# Shaping a minibinder against a tail terminator

The target is a tail terminator from Alphaproteobacteria, and the sequence used here may be a single domain of the protein. Its binding site combines a largely nonpolar helical surface with a more polar rim of loop and strand residues.

Target sequence: MSSLAVKTAVRARLTALWDPVNAAIREPNRSFDPQGRPWIDIRFPGAGADRADIGDAENPLWNEVGAFMVDVYIPAGDGPDLADALAEAAAAIFQGREFDGVECRNRLPGQSGERAPEGMQGAWWGVSFGIGYRYQSIGSP

Starting minibinder, 89 residues: GVYDYENGDKAVSVTILDDGNILKVFARLDKKGMVVYVELTIIDEKGRVKRYKHELKATVDEVLSLLRNYTSSRPLLIILEYNVRRLQQ

Folding the sequences together gives this model.
């Protein structure tokens, strides 16, 4: 499970750097109406934490390694180019960047195609990609 | 952002990150949907700013061709085109 610190940092960075004209940001577990516009979300499918130090039982150093997924959706029917462009713009926010102790690495493959996202009406074309990361913490996996 | 003017003009401003640069384009349309002003701003990683401004009366395709002289960012041009056409209905 990705830590609260990582989830908070990643979502804050998206909010700070993403122009909402490009696409609306969907927040998890909230009502959301994209009004026929493109939209984007972030998912945290998982992470592991490994102890990075030996012998310091009072302040163990943990190494969180995981990935988050960025999903871009556009209304179906107009080809893939807008979703691909939005995905590239979103990837530029994270790929190879470091912020708040989160070290983002390479882009990981995702899926593309027509989708029926949970809780959404209508047909959508989606593009997804992952961002691998490392986050180091003390005393809490 | 999206803007509405009192004379019926509309405008859109689009910002993305691309290869470490901040790319911002502002486009204003008259009420017939022709682009009458476009401004591209490029801010590099060192904070140096380049601006390219044009007063014109052009279709969106003509504006995209013009902007290709200043940027190779395909994501910027595709996102701009989408937003301009949305303002035109």
């Amino acid at each position: 499970m990705s830590s609260l610190a990582v989830k908070t940092a990643v979502r804050a960075r998206l909010t700070a750097l993403w122009d909402p004209v490009n696409a609306a940001i969907r927040e998890p577990n909230r009502s959301f109406d994209p009004q026929g516009r493109p939209w984007i979300d972030i998912r945290f499918p998982g992470a592991g934490a490994d102890r990075a130090d030996i012998g310091d039982a009072e302040n163990p150093l943990w190494n969180e390694v995981g990935a988050f997924m960025v999903d871009v959706y556009i209304p179906a029917g107009d080809g893939p180019d807008l979703a691909d462009a939005l995905a590239e713009a979103a990837a530029a926010i994270f790929q190879g960047r470091e912020f708040d102790g989160v070290e983002c690495r390479n882009r990981l493959p995702g899926q593309s195609g027509e989708r029926a996202p949970e809780g959404m009406q209508g047909a959508w074309w989606g593009v997804s990609f992952g961002i691998g990361y490392r986050y180091q913490s003390i005393g809490s996996p | 952002g999206v803007y509405d003017y009192e004379n019926g003009d509309k405008a859109v401003s689009v910002t993305i990150l691309d290869d470490g640069n901040i790319l911002k384009v502002f486009a204003r349309l008259d009420k017939k949907g022709m682009v009458v002003y476009v401004e591209l701003t490029i801010i590099d990683e060192k904070g140096r700013v380049k601006r390219y401004k044009h007063e014109l009366k052009a279709t969106v395709d003509e504006v995209l061709s013009l902007l290709r002289n200043y940027t190779s960012s395909r994501p910027l041009l595709i996102i701009l085109e989408y937003n301009v056409r949305r303002l035109q209905q």

All structures and binding effects described here are computed, and none is measured.

The starting binder meets the target through its second helix and second strand. On the helix, P75 rests against target A85 and E88, I78 against target D81, L82 and A85, I79 against target A85 and L86, and Y82 against target P38 and L82. On the strand, T15 makes backbone hydrogen bonds to target D19 and N22, I16 meets target A89, and L17 meets target L17 and I93. Each step changes binder residues in the best design so far.

## Step 1: E45→S and I78→A

Combining E45→S with I78→A gives a large predicted loss. Binder loop residue E45 only grazes target R97, and serine has no steady contact. On the helix, alanine hardly reaches target L82 and A85 and loses D81, while binder L17 and I79 also give up some packing. The missing isoleucine bulk is the likelier cause, although the changes are not separated.

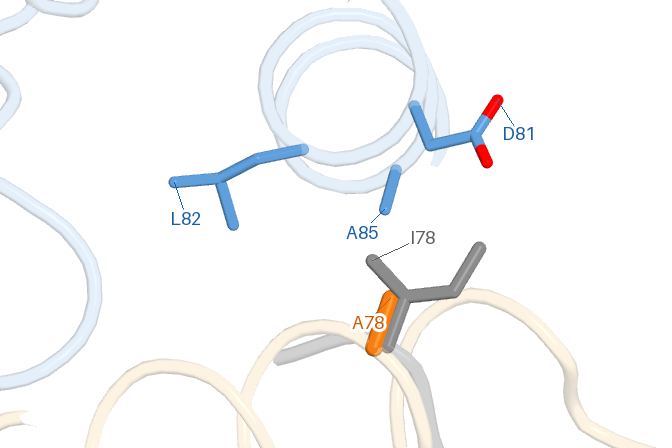
I78→A beside target D81, L82 and A85, with the old side chain gray, the new one orange and target residues blue. Each close-up shows one of several predicted models, with close polar atoms joined by dashes; the description keeps to bonds found in a majority of the models.

## Step 2: V2→L and I79→Y

With V2→L and I79→Y, the design is expected to be a much weaker binder. In the starting design, V2 on the first strand brushes target V21, while I79 fits against target A85 and L86. The variant cannot be placed reliably, so its contacts are unknown. A tyrosine ring may be too large for the space between the helices.

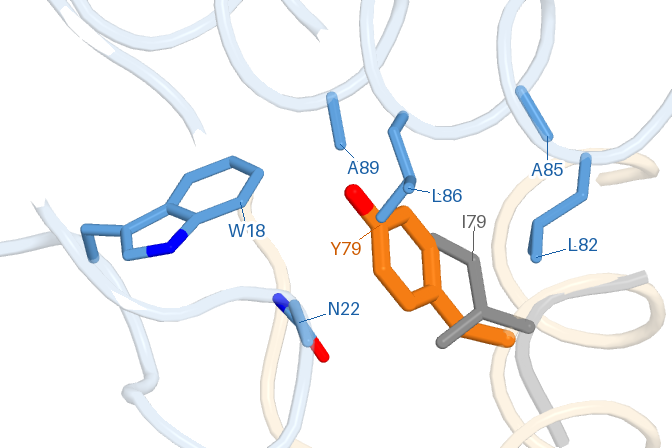
I79→Y, laid onto the earlier design's pose, among target W18, N22, L82, A85, L86 and A89.

## Step 3: P75→N and I78→H

P75→N and I78→H are predicted to destabilize the complex severely. Both original residues lie against the target helix around A85, and no dependable binding arrangement emerges once they are replaced. Polar side chains may cover this surface poorly, since they must shed water and an alanine methyl group offers no hydrogen bond in return.

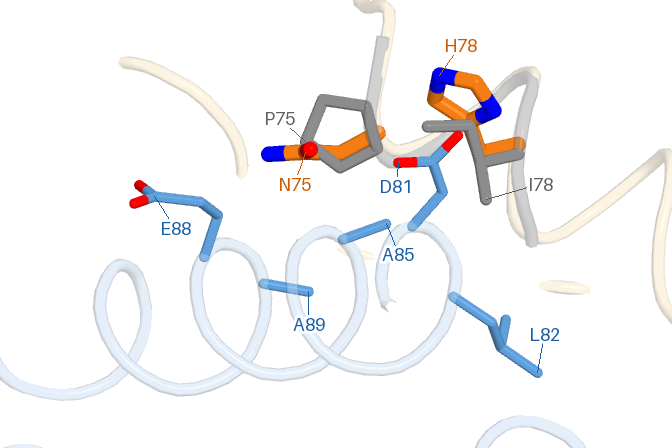
I78→H and P75→N with target D81, L82, A85, E88 and A89.

## Step 4: I79→N and R86→M

A large predicted loss follows I79→N and R86→M. Binder I79 covers nonpolar target A85 and L86, whereas R86, farther along the helix, only skims target R37. The variant's position on the target is uncertain. Asparagine is fairly close to isoleucine in size, which suggests that polarity at 79 is a problem, though the methionine may contribute.

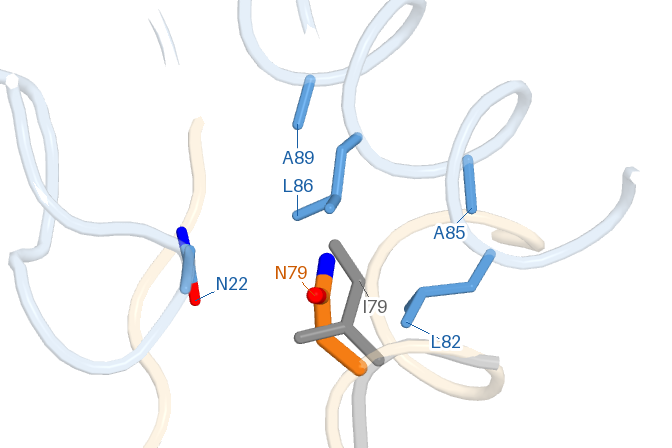
I79→N, superimposed on the earlier design's pose, near target N22, L82, A85, L86 and A89.

## Step 5: V12→T and I78→Y

The variant carrying V12→T and I78→Y is expected to bind far more weakly. Binder V12, on the second strand, has only marginal contact with target V21 to lose, while I78 is well seated on target D81, L82 and A85. With no reliable model of the new complex, a poor fit of the rigid aromatic ring remains an inference.

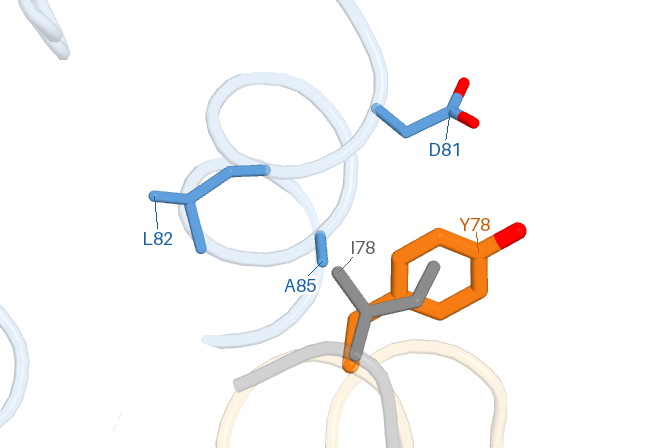
I78→Y alongside target D81, L82 and A85.

## Step 6: N83→E and R86→D

Introducing N83→E and R86→D is predicted to destabilize the complex greatly. These binder helix residues only brush target V21 and R37, respectively, and the variant has no well-defined placement. Such light contacts do not explain the result. Acidic side chains a turn apart might repel each other, and the nearby target arginine does not appear to compensate.

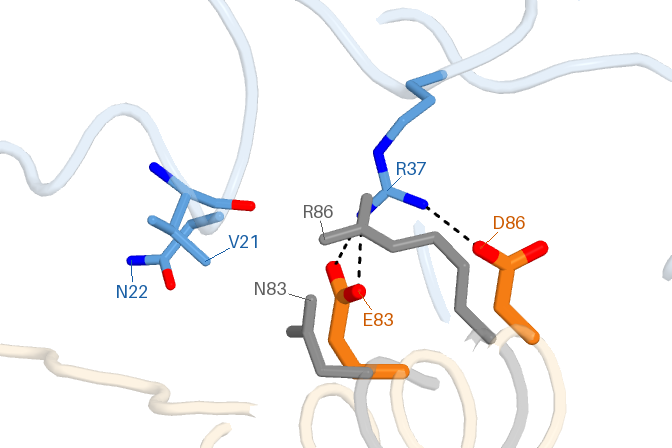
N83→E and R86→D near target V21, N22 and R37.

## Step 7: V12→I and P75→E

V12→I with P75→E produces a predicted loss. The isoleucine makes fuller contact with target V21, and binder I79 gains contact with target N22. Glutamate at 75 still lies against target A85 and E88, but it brings a negative charge close to that of E88. Repulsion plausibly outweighs the added packing.

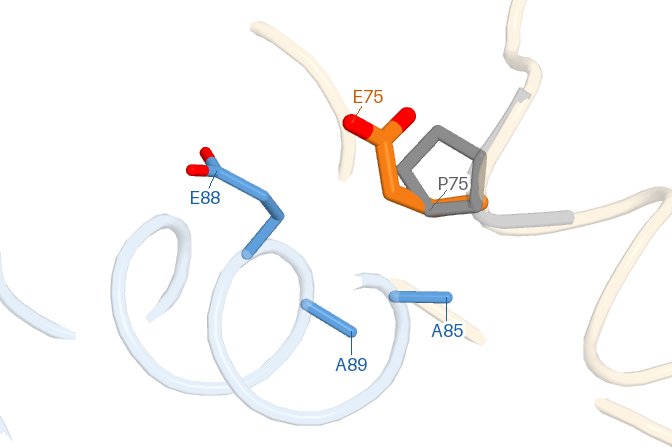
P75→E with target A85, E88 and A89.

## Step 8: P75→V and I79→T

A much weaker binder is expected from P75→V and I79→T. Valine keeps the contacts with target A85 and E88 and adds A89, but binder I16 loses its own hold on that alanine. Threonine only grazes target N22 and L86, where isoleucine sits firmly on A85 and L86. The thinner packing at 79, the lost strand contact, or both could be responsible.

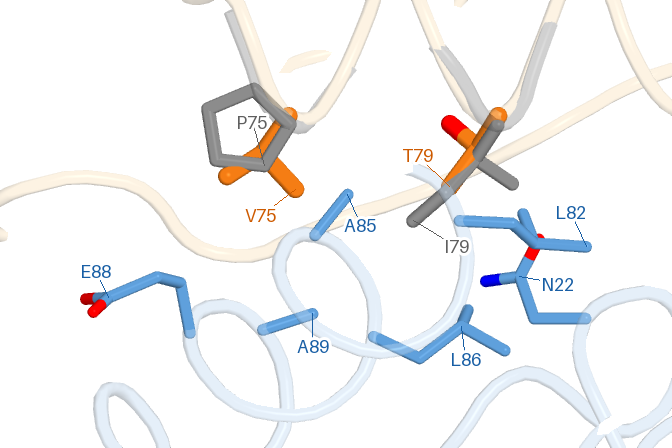
P75→V and I79→T among target N22, L82, A85, L86, E88 and A89.

## Step 9: G1→P and I16→E

G1→P and I16→E bring a large predicted loss. The binder's first residue lightly touches target D19 and V21, while I16 rests on target A89. The variant cannot be positioned with confidence. Burying a carboxylate against alanine would be costly, which makes the glutamate the more likely cause.

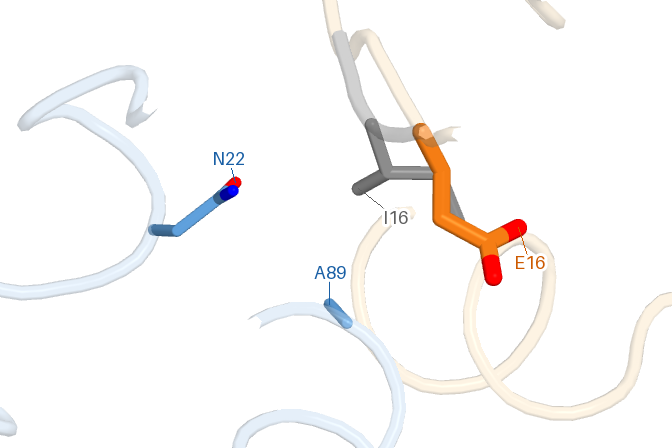
I16→E beside target N22 and A89.

## Step 10: E45→D and P75→Q

After E45→D and P75→Q, predicted binding is essentially unchanged. Aspartate gives up the faint contact with target R97, glutamine preserves those with target A85 and E88, and binder R86 settles against target R37. Proline therefore seems dispensable at 75. Tolerance of glutamine, a neutral counterpart of glutamate, also supports the charge explanation in step 7. The starting sequence remains the best design so far.

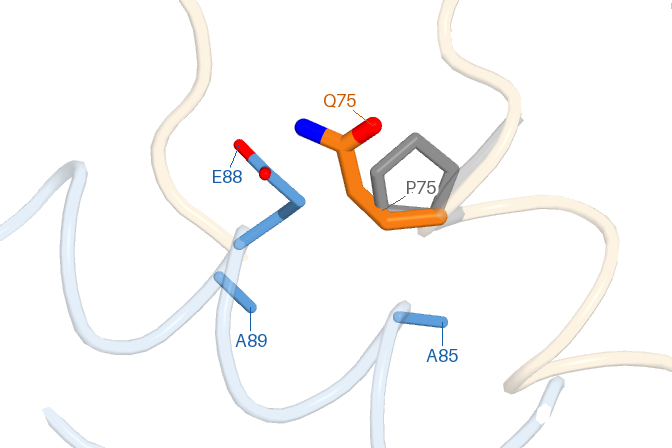
P75→Q next to target A85, E88 and A89.

## Step 11: V14→L and G20→D

V14→L and G20→D give a predicted gain. On the binder strand, valine only skims target D19, V21 and N22, whereas the longer leucine sits against V21. In the following loop, aspartate turns glycine's slight contact with target R97 into a salt bridge. Binder D19 also gains a backbone hydrogen bond to that arginine, although binder T15 loses its packing against target D19.

Charge pairing and nonpolar contact may both help, and their shares cannot be separated. Both changes are carried forward.

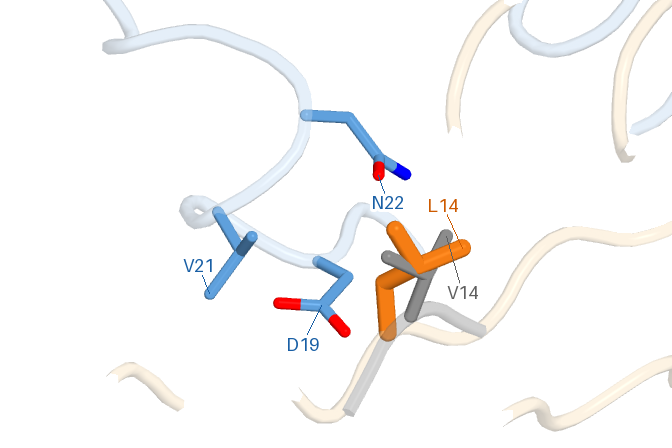
V14→L with target D19, V21 and N22.

## Step 12: I16→L and P75→I

Relative to the new best design so far, I16→L and P75→I are predicted to destabilize the complex sharply. Isoleucine at 75 retains contact with target A85 and E88, but leucine at 16 leaves target A89 and merely grazes N22. Binder D19 loses its backbone bond to target R97, and binder R86 presses against the similarly charged target R37. Moving the side chain's branch point at 16 may alter how the strand sits.

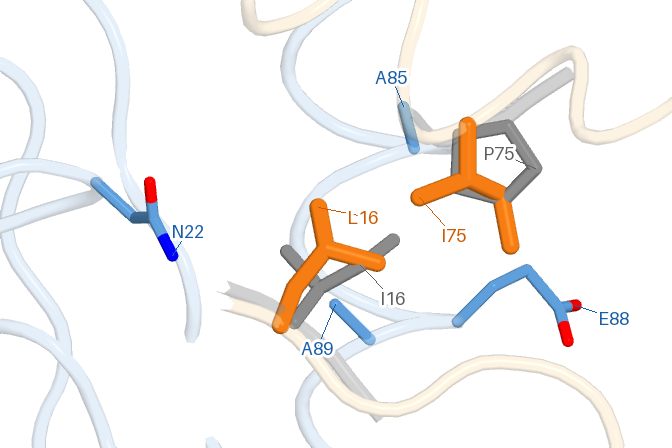
P75→I and I16→L near target N22, A85, E88 and A89.

## Step 13: I16→T and Y82→V

The pair I16→T and Y82→V is expected to make a far weaker binder. Threonine puts a hydroxyl where isoleucine meets target A89, and valine lacks the reach of the ring that spans target P38 and L82. No trustworthy placement is found. Packing may suffer on both strand and helix, so neither change can be singled out.

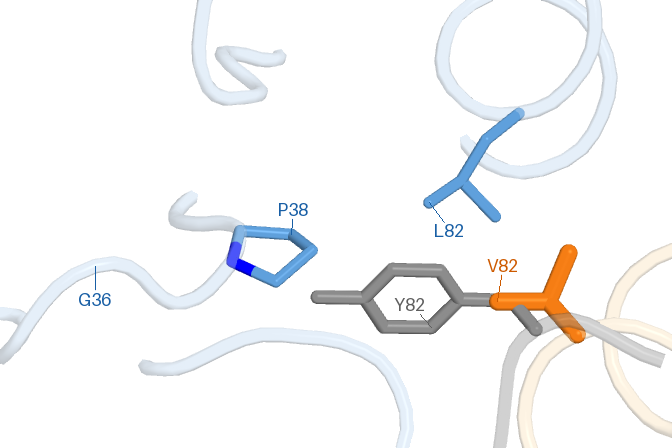
Y82→V beside target G36, P38 and L82.

## Step 14: L14→M and T15→R

Together, L14→M and T15→R are predicted to stabilize the complex. Methionine loosens the contact with target V21, only brushing it and its neighbors D19 and N22. Arginine keeps the backbone hydrogen bonds to target D19 and N22, lies against that aspartate, and adds hydrogen bonds to the backbone of target A16 and L17. Its long side chain and donor groups suit exposed carbonyls near a helix end.

The binder helix also engages the target loop: I79 contacts target N22, N83 hydrogen-bonds to it, and R86 bonds to the backbone of target V21. The contacts point toward arginine as the main contributor, without isolating it. Both changes enter the best design so far.

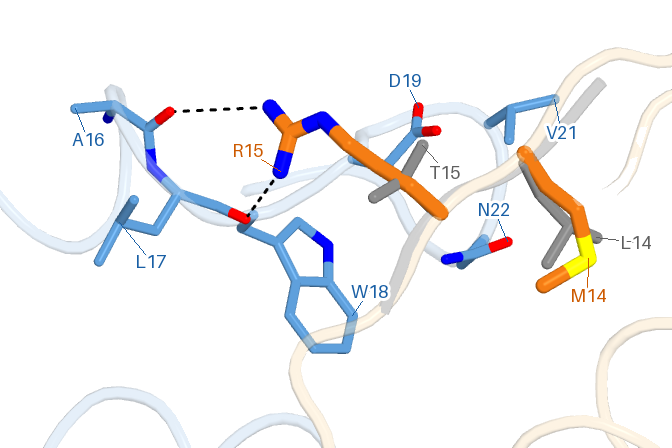
T15→R and L14→M among target A16, L17, W18, D19, V21 and N22.

## Step 15: M14→I and I16→L

M14→I with I16→L leads to a large predicted loss. Isoleucine makes closer contact with target V21, and leucine still meets target A89. However, binder R15 loses its bond to the backbone of target A16, and binder I79 and N83 lose their interactions with target N22. Side chains that fit locally may thus disturb the surrounding polar network.

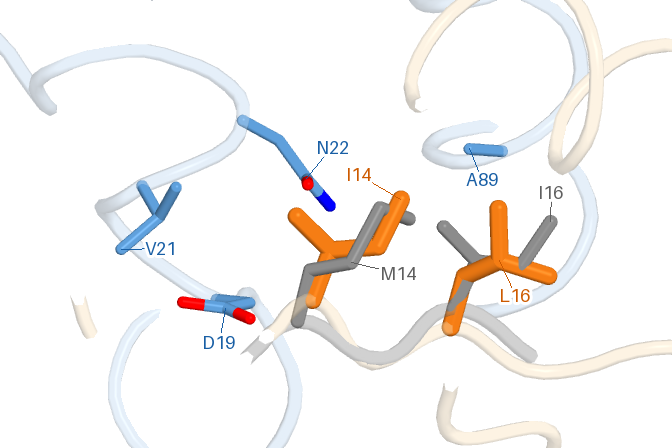
M14→I and I16→L with target D19, V21, N22 and A89.

## Step 16: I16→L and I79→A

With I16→L and I79→A, a much weaker binder is expected. Leucine keeps contact with target A89, but alanine gives up target A85 and L86 and scarcely reaches N22 and L82. Binder R86 also loses its bond to the target V21 backbone. A cavity at 79 is plausible, yet I16→L accompanies large losses in steps 12 and 15 too, so both changes are suspect.

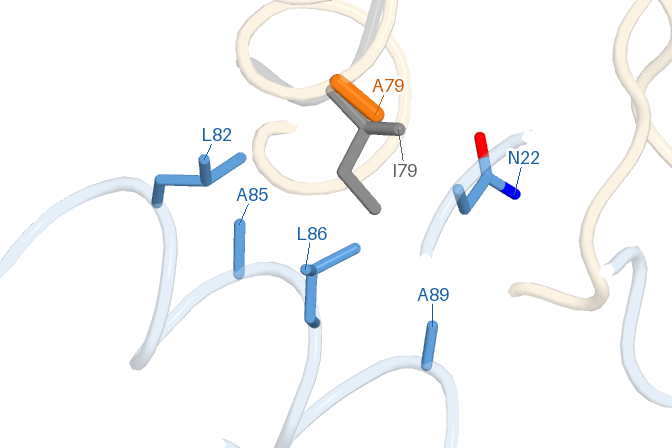
I79→A near target N22, L82, A85, L86 and A89.

## Step 17: R15→H and L17→V

R15→H and L17→V leave predicted binding about level. Histidine preserves the backbone bonds to target D19 and N22 and the bond to the target L17 backbone. It loses the bond to target A16 but adds one to D19, which may compensate. Valine covers target A92 and I93, as binder L17 does at this stage. Neither change is carried forward.

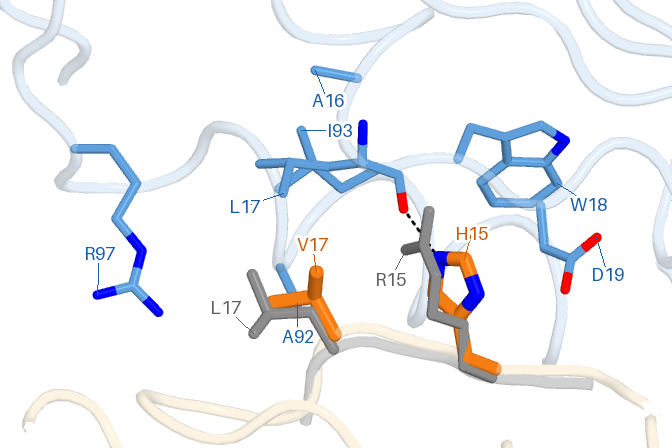
R15→H and L17→V among target A16, L17, W18, D19, A92, I93 and R97.

## Step 18: V12→P and D20→I

V12→P and D20→I are predicted to destabilize the complex severely. Binder V12 has only a glancing contact with target V21, while D20 forms the salt bridge to target R97. The variant has no reliable placement. Isoleucine cannot pair with a charge, and proline lacks the backbone hydrogen used in strand pairing, so either could account for the result.

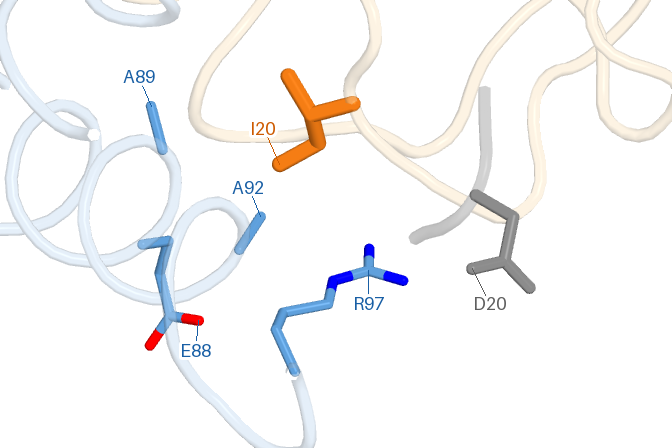
D20→I, laid onto the earlier design's pose, near target E88, A89, A92 and R97.

## What the target wants from a binder

The best design overall comes from step 14 and differs from the start by V14→M, T15→R and G20→D. It is expected to be a much stronger binder than the starting design, and its interface is modelled with confidence.

Final sequence: GVYDYENGDKAVSMRILDDDNILKVFARLDKKGMVVYVELTIIDEKGRVKRYKHELKATVDEVLSLLRNYTSSRPLLIILEYNVRRLQQ

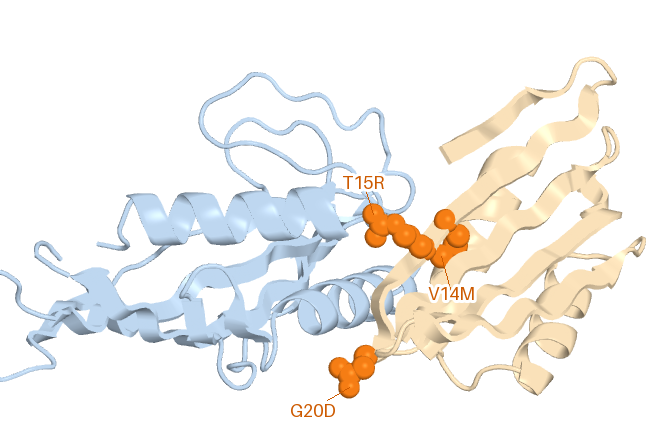
The whole final complex, with the target pale blue, the binder pale orange and side chains that differ from the start as orange spheres.

Because the changes come in pairs, preferences at single positions are inferences. The predictions favor a closely fitted nonpolar center: binder I78 and I79 over target L82, A85 and L86, binder I16 against target A89, and the ring of binder Y82 across target P38 and L82. There is more freedom at binder position 17, where leucine or valine covers target A92 and I93, and at 75, which accepts proline or glutamine.

At the rim, the predictions favor matched polar groups. These include aspartate at binder position 20 for target R97, and arginine or histidine at 15 to reach the target backbone around L17. Binder N83 and R86 add hydrogen bonds to target N22 and V21. Methionine serves at binder position 14 despite its light contact.

The predictions argue against small, polar or aromatic replacements at binder positions 78 and 79, and against replacing I16, even with leucine. They also disfavor designs that shorten binder Y82, put an acid beside target E88, make binder positions 83 and 86 both acidic, or combine a proline in the second strand with loss of the salt bridge.